Student: The target is an Smr domain-containing protein from Desulfobulbales. Its helical site mixes acidic and basic side chains with exposed methionine and phenylalanine. How does a binder cover the greasy groups while satisfying the charges beside them?

The target sequence is: MMICPTCGNKVERSASTCKFCGEDLQQKSDETKSAYQLHRIVNLEYGRPTVATAMRKLEQGISQACQQRVKVLTLIHGYGSSGKGGLIKEECRKMLAFYQQKGTIKSAIAGEAFKRKSGPGKGLLRQYPTLERLCTSDFNNPGVSIVVL

The starting 93-residue minibinder is: NPLSRRQRRRRAHKALSFFEKELEKKGGKNATKEELKEVAKKALENMKPHFAPNILEEIRRKFEKGIEKVKENPDGTVDLSLARFYALDELLQ

Computed backbone of the complex, before any changes:
């Protein structure tokens, strides 16, 4: 069930039109579904995990995204010169290179190289324009990696 | 009964965790494939209470196959991260 934003009555989540006021609900639902199918976020550093735990979460996240035909992932791994955050970043990017060589993913873009108007980010945004909105926090961000599936 | 994909993943990560614990005892240095097979052998000893013998033998074969796939550095050692990735990849199959 969901709440109609126009009249406040409860309606079915699957409803395309509010049966009480006639509001078109399908456009919001379609945009949310489209964004979720296009792009997802996996936070590898949440809860300050060990590197081993973070890599298990990475494997699970890639596997699930491939199975569900997601197109792009943002992986949040953090960064640092020598701390735990830096180790998760390093191991994550090694694992992504392994996955790319295997063909499990098409490519990975380091967040610090992810730009709107140049490099691999430009091409990715031409292919999926909605990503500019969905990945606002990811541009020029050394704490993330962008995975193309 | 074949395992579900989720069950295979859980088994694979459980087995890998024993390998990772033994690998940490070596101090993070790259190792030869022979040293990694010995690490795997020690890890399998610690796995005995957790897996039936036929499953342990399957895990043993998968570690060996994964380790053999790792490309050697010029000095004859292999990267420990790649050893973990190849081992995990085999375990997931």
């Amino acid at each position: 069930m969901m709440i109609c934003p126009t009249c406040g009555n409860k309606v079915e989540r699957s409803a395309s039109t509010c049966k009480f006021c006639g509001e078109d609900l399908q456009q919001k639902s379609d945009e949310t579904k489209s964004a979720y199918q296009l792009h997802r976020i996996v936070n590898l550093e949440y809860g300050r995990p060990t590197v081993a735990t973070a890599m298990r979460k990475l494997e699970q996240g890639i596997s699930q995204a491939c199975q569900q035909r997601v197109k792009v992932l943002t992986l949040i791994h953090g960064y640092g010169s020598s701390g735990k955050g830096g180790l998760i970043k390093e191991e994550c990017r090694k694992m992504l290179a392994f996955y790319q060589q295997k063909g499990t993913i098409k490519s990975a873009i380091a967040g610090e190289a992810f730009k709107r108007k140049s490099g691999p980010g430009k091409g990715l945004l031409r292919q999926y324009p909605t990503l500019e909105r969905l990945c606002t926090s990811d541009f020029n961000n050394p704490g993330v990696s962008i995975v193309v599936l | 009964n074949p395992l579900s994909r989720r069950q295979r993943r859980r088994r694979a990560h459980k087995a890998l965790s024993f390998f990772e614990k033994e690998l940490e005892k070596k101090g993070g240095k790259n190792a030869t494939k022979e040293e990694l097979k010995e690490v795997a052998k020690k890890a399998l000893e610690n796995m005995k209470p957790h897996f039936a013998p036929n499953i342990l033998e399957e895990i043993r074969r998968k570690f060996e196959k994964g380790i053999e796939k790792v490309k050697e550095n010029p000095d004859g050692t292999v990267d420990l991260s790649l050893a973990r990735f190849y081992a995990l990849d085999e375990l997931l199959q």

Tutor: It needs both polar and nonpolar partners for that surface. All the structures and binding effects we discuss come from computation, not measurement. In the starting model, binder helix 1 brings R9 and H13 to target E59, while helix 4 lays F85 and Y86 against target F98. Around those rings, binder D79, R84 and D89 form salt bridges with target K94, E91 and K102, respectively. Each variant is compared with the parent, meaning the best design so far.

Student: What does Y86→L in helix 4 do?

Tutor: It is predicted to destabilize the complex greatly. The tyrosine rests against target F98, whereas with leucine the binder cannot be placed reliably. Leucine is hydrophobic but shorter and lacks a flat ring, so greasiness alone seems insufficient here.

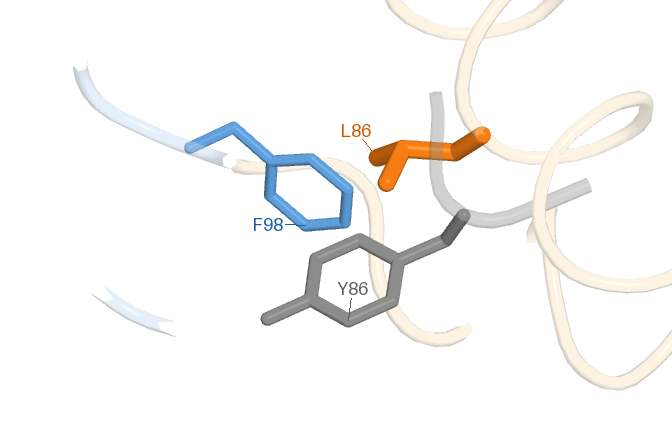
Binder Y86→L beside target F98, with the old side chain gray, the new one orange and target residues blue. Throughout, dashed lines are the polar contacts of just the one model drawn; the description keeps to bonds found in a majority of the models.

Student: And A52→G, in a binder loop?

Tutor: This variant is predicted to bind better, and it becomes the parent. Neither residue keeps a contact with the target, so contacts do not explain the gain. Glycine allows backbone angles that alanine disfavors, which might ease the loop.

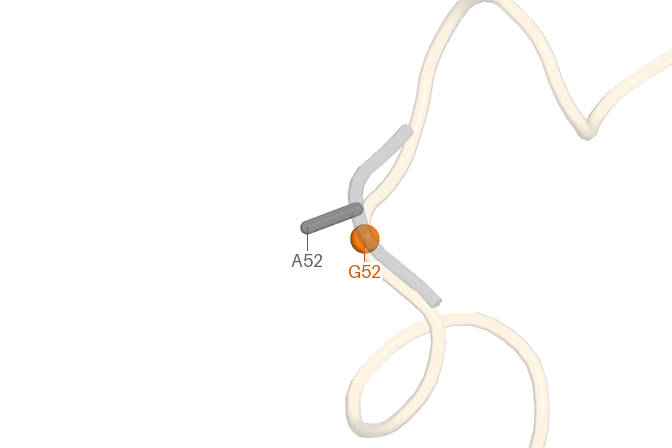
Binder A52→G, with no target residue near enough to draw.

Student: What about E34→S in helix 2?

Tutor: Predicted affinity is essentially unchanged, and the parent stays. The replacement removes a negative charge, but at a position where neither side chain engages the target.

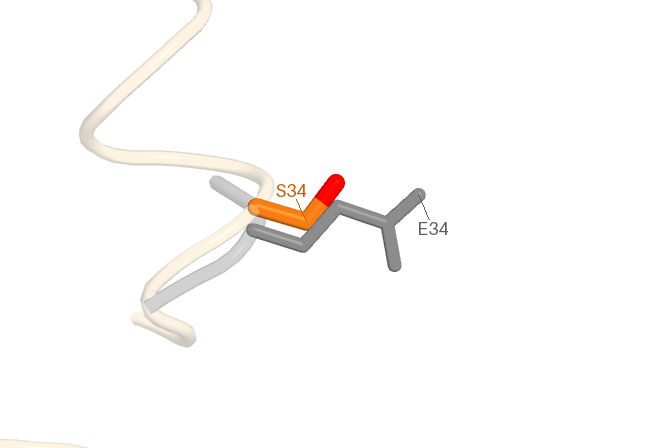
Binder E34→S, with no target residue within drawing distance.

Student: What happens with R9→E in helix 1?

Tutor: Predicted affinity decreases sharply. The arginine lies against target E59, forms a salt bridge with it and hydrogen-bonds to target S63. Glutamate keeps a bond to S63 but puts a negative charge beside E59, so attraction probably turns into repulsion.

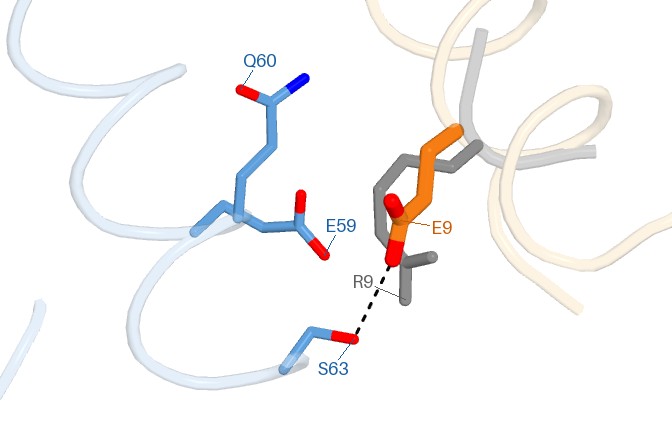
Binder R9→E with target E59, Q60 and S63.

Student: Suppose H13→N in helix 1 comes with K71→P in a loop?

Tutor: That pair is predicted to bind much worse. In the parent, H13 touches target R56 and E59 and hydrogen-bonds to E59. In the variant the binder shifts: N13 bonds to target Q101, and P71 meets target A52 and R56, although K71 has no lasting contact. These new contacts reflect a different placement, and this variant alone cannot separate the replacements.

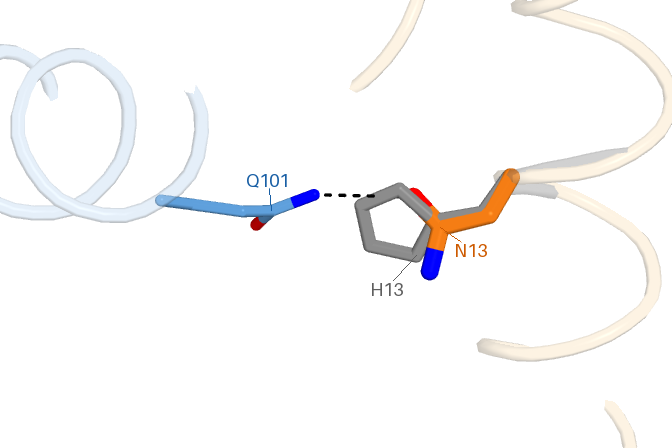
Binder H13→N with target Q101, the old binder laid onto the new pose.

Student: And H13→N alone?

Tutor: It too is predicted to destabilize the complex severely. No dependable bound arrangement emerges, so this replacement is damaging without the proline. Asparagine can form hydrogen bonds, but it may lack the reach and ring surface that histidine offers target E59 and R56.

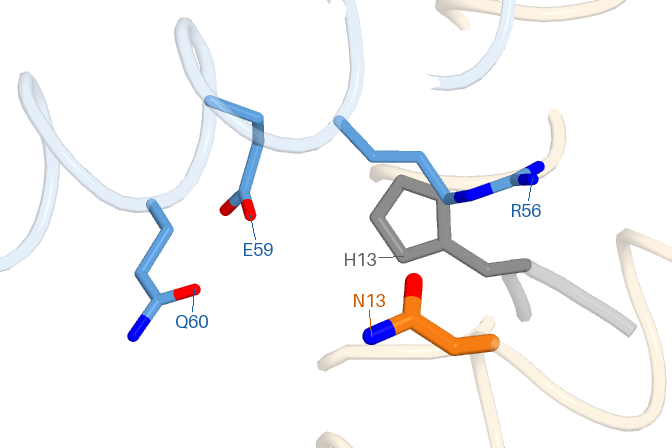
Binder H13→N with target R56, E59 and Q60.

Student: How do F85→I and Y86→Q fare together in helix 4?

Tutor: Predicted affinity decreases greatly. Binder F85 sits against target E91, K94, M95 and F98; even charged side chains offer carbon stems for a ring to cover. Isoleucine keeps the last three but loses E91, and Q86 still touches F98 as the tyrosine does. Losing both rings plausibly gives a poorer fit despite similar neighbors, though neither replacement is isolated.

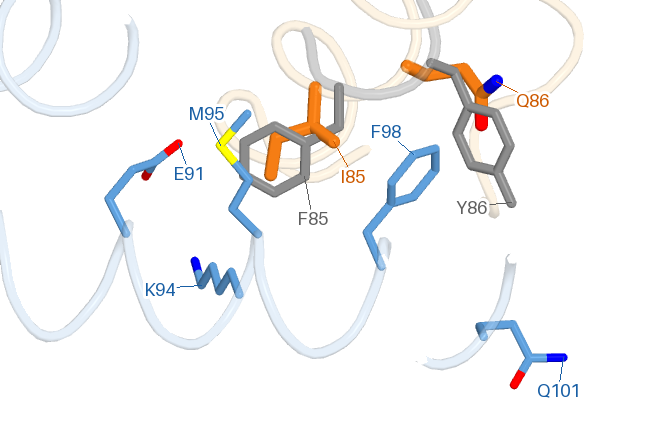
Binder F85→I and Y86→Q with target E91, K94, M95, F98 and Q101.

Student: What about A83→M with F85→H, in the same helix?

Tutor: The variant is predicted to bind far worse, and its position on the target is uncertain. The parent's A83 makes no regular target contact, while F85 covers the patch around target M95. A smaller, more polar histidine ring may suit that patch poorly, but the added bulk of the binder's methionine could also contribute.

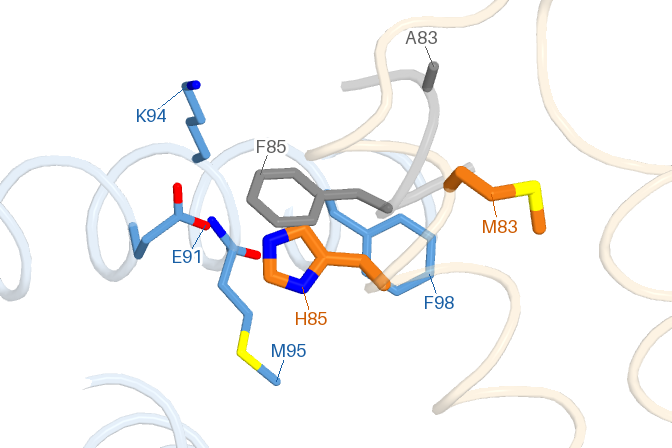
Binder F85→H and A83→M with target E91, K94, M95 and F98.

Student: And Y86→A with D89→F, also in helix 4?

Tutor: Together they are predicted to destabilize the complex strongly, leaving no trustworthy placement. Alanine removes the ring that meets target F98. Binder D89 touches F98 and pairs with target K102, and phenylalanine cannot replace that salt bridge. Either loss could matter, and a new ring one turn along does not appear to compensate.

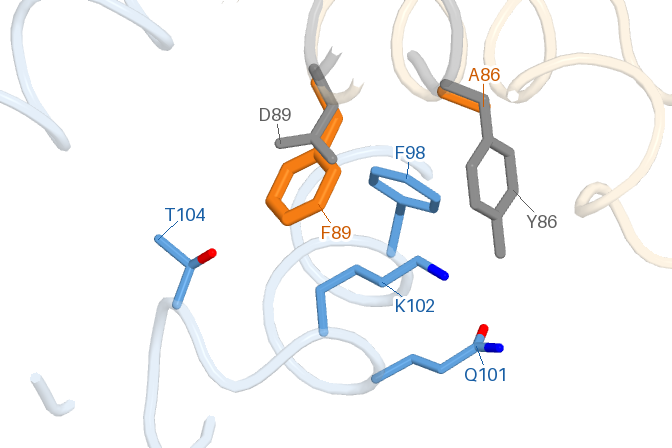
Binder D89→F and Y86→A with target F98, Q101, K102 and T104.

Student: What follows from R9→Y in helix 1 plus L92→I in helix 4?

Tutor: A large decrease in predicted affinity. Both original residues lean on target E59, and the variant has no well-defined bound position. Tyrosine cannot supply arginine's positive charge, which is a plausible cause, although this pair leaves the isoleucine's share unresolved.

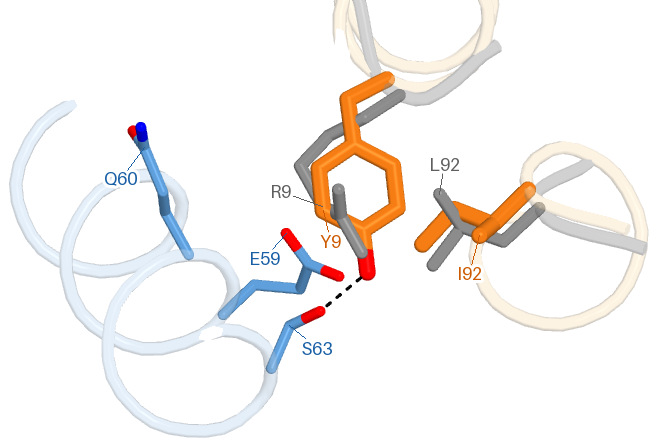
Binder R9→Y and L92→I with target E59, Q60 and S63.

Student: How about R9→H with Y86→Q?

Tutor: This combination is predicted to bind much worse. H9 hydrogen-bonds to target E59 and S63, but the salt bridge is gone, as expected for a mostly neutral side chain. Q86 stays against target F98 without an aromatic face. Binder R5 and L82 gain contacts with target Q67 and F98, respectively, yet these apparently cannot offset the lost charge, the lost ring or both.

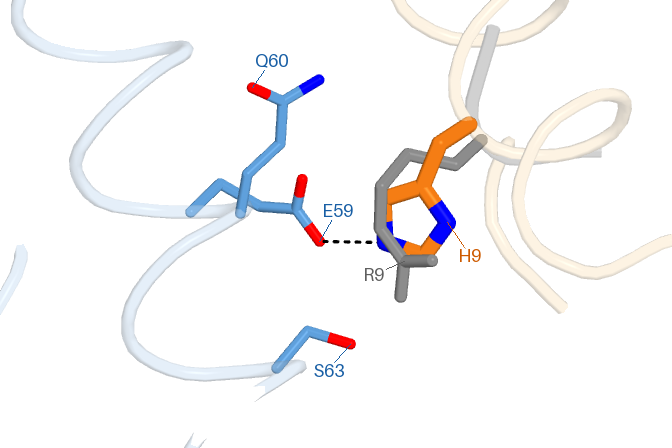
Binder R9→H with target E59, Q60 and S63.

Student: What does Y86→L do now that the parent carries G52?

Tutor: Again predicted affinity decreases steeply. With the tyrosine's contact to target F98 removed, the model cannot settle on a placement. The loop glycine does not seem to make that ring dispensable.

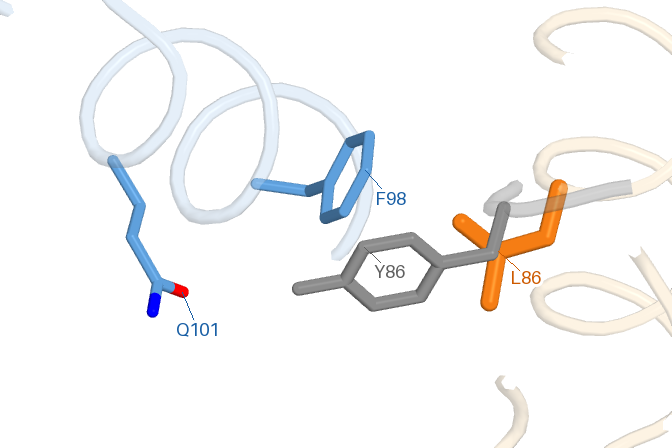
Binder Y86→L with target F98 and Q101.

Student: What about E34→S together with L82→Y in helix 4?

Tutor: The pair is predicted to stabilize the complex, and both replacements join G52 in the new parent. Whereas L82 has no persistent target contact, Y82 rests against target F98, and binder F85 now also reaches target M55. Position 34 still makes no contact, and E34→S alone is neutral, so the tyrosine probably supplies the gain by enclosing F98 with more aromatic surface.

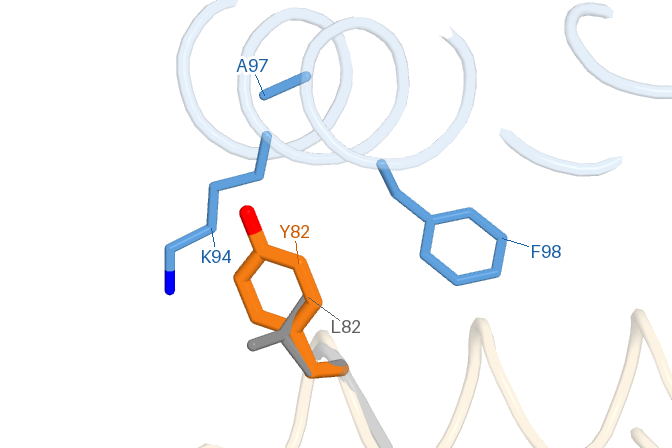
Binder L82→Y with target K94, A97 and F98.

Student: And G66→A in helix 3 with K71→P in the loop?

Tutor: That variant is predicted to bind far worse, with no reliable docking. Neither parent residue holds a target contact, so the contacts offer no explanation. An extra methyl group or proline's restricted backbone might disturb the binder's own fold.

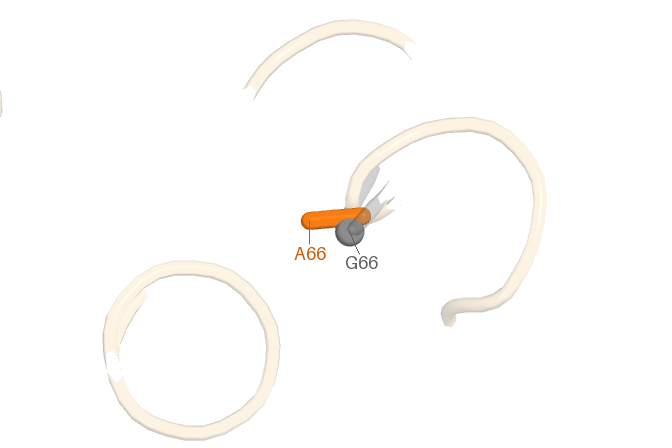
Binder G66→A, with the variant laid onto the earlier design's pose and no target residue near enough to draw.

Student: What do Y86→V and D89→E do?

Tutor: They are predicted to destabilize the complex greatly. In this parent, Y86 touches target F98 and hydrogen-bonds to target Q101; valine does neither. E89 still touches target K102 but lacks the aspartate's salt bridge and F98 contact. The binder shifts, its R84 loses the bridge to target E91, and its F85 trades target M55 and E91 for Y99. Keeping a charge does not guarantee keeping its pairing, though either replacement could drive the shift.

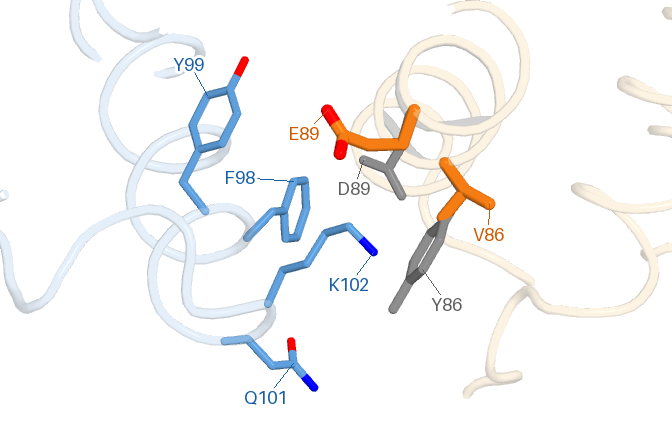
Binder D89→E and Y86→V with target F98, Y99, Q101 and K102.

Student: How does H13→R in helix 1 fare with R84→K in helix 4?

Tutor: Predicted affinity decreases by a wide margin. R13 stays against target R56 and forms a salt bridge with target E59 in place of histidine's packing and hydrogen bond. K84 preserves the bridge to target E91. Binder Y82 gains a hydrogen bond to the backbone of target K94, while binder L92 loses E59. The fit around E59 may suffer, but these contacts do not readily explain so large a drop.

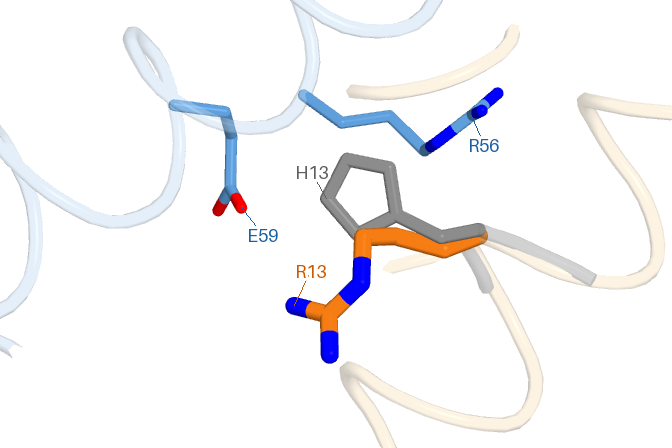
Binder H13→R with target R56 and E59.

Student: What about E20→Q in helix 1?

Tutor: It is predicted to bind about equally well, so the parent is kept. Both side chains only graze target A52, suggesting that the charge matters little there. Binder F85 loses its contact with target M55 at no evident cost.

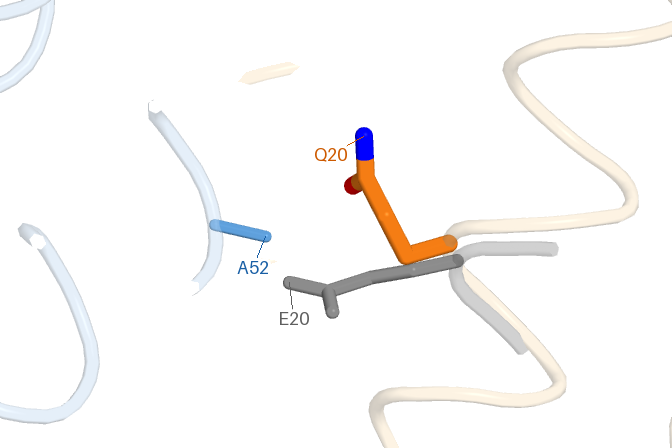
Binder E20→Q with target A52.

Student: And R5→K in helix 1 with L92→I?

Tutor: Predicted affinity holds roughly level, and neither replacement is carried forward. R5 only brushes target Q67, and K5 has no consistent partner. I92 keeps leucine's contact with target E59, binder R9 gains packing against target S63, and binder F85 again loses M55. This tolerance of isoleucine points toward R9→Y as the likelier problem in the earlier pair.

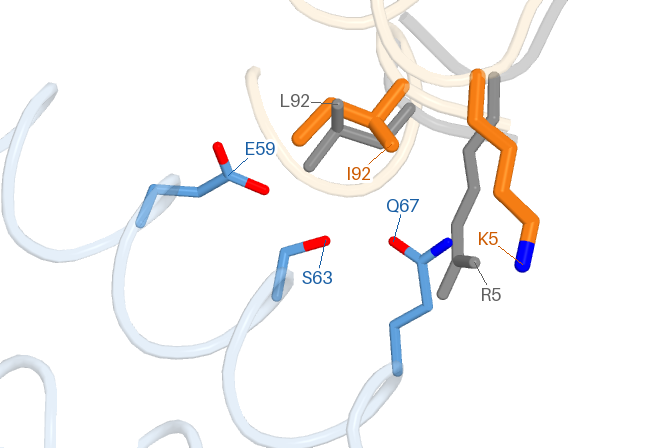
Binder L92→I and R5→K with target E59, S63 and Q67.

Student: Which design comes out best overall?

Tutor: The one carrying E34→S, A52→G and L82→Y. It is predicted to bind far better than the starting design, and its interface is modelled with confidence.

Its sequence is: NPLSRRQRRRRAHKALSFFEKELEKKGGKNATKSELKEVAKKALENMKPHFGPNILEEIRRKFEKGIEKVKENPDGTVDLSYARFYALDELLQ

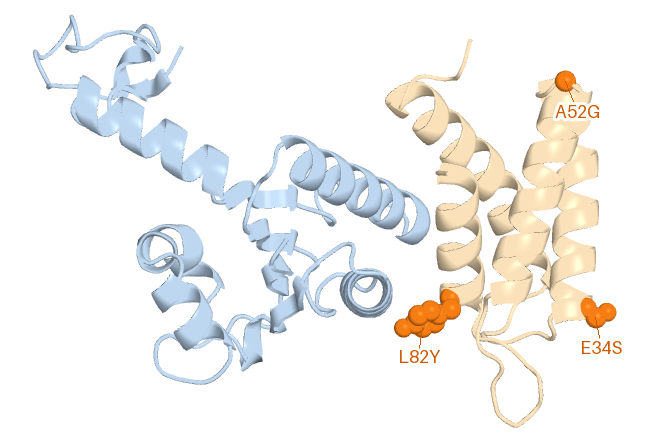
The whole final complex, with the target pale blue, the binder pale orange and the side chains that differ from the start as orange spheres.

Student: So what does this target want from a binder?

Tutor: The predictions favor an aromatic cluster surrounded by matched charges. Binder Y82, F85 and Y86 gather around target F98, with F85 also covering target M95 and Y86 bonding to target Q101. At the rim, the favored design has acidic D79 and D89 facing target K94 and K102, basic R84 facing target E91, and small, polar S81 bonding to E91 and K94, though no variant isolates those roles. At target E59, the predictions favor positively charged R9 and the ring of H13, with binder L88 and L92 packed alongside and isoleucine tolerated at 92.

They also favor glycine at binder position 52 and tolerate the modest replacements at 5, 20 and 34. They disfavor an acid at 9, asparagine at 13 and leucine at 86. Every variant that gives up R9, H13, F85, Y86 or D89, or includes proline at 71, is predicted to bind far worse, although the evidence for 71, 85 and 89 comes only from paired replacements.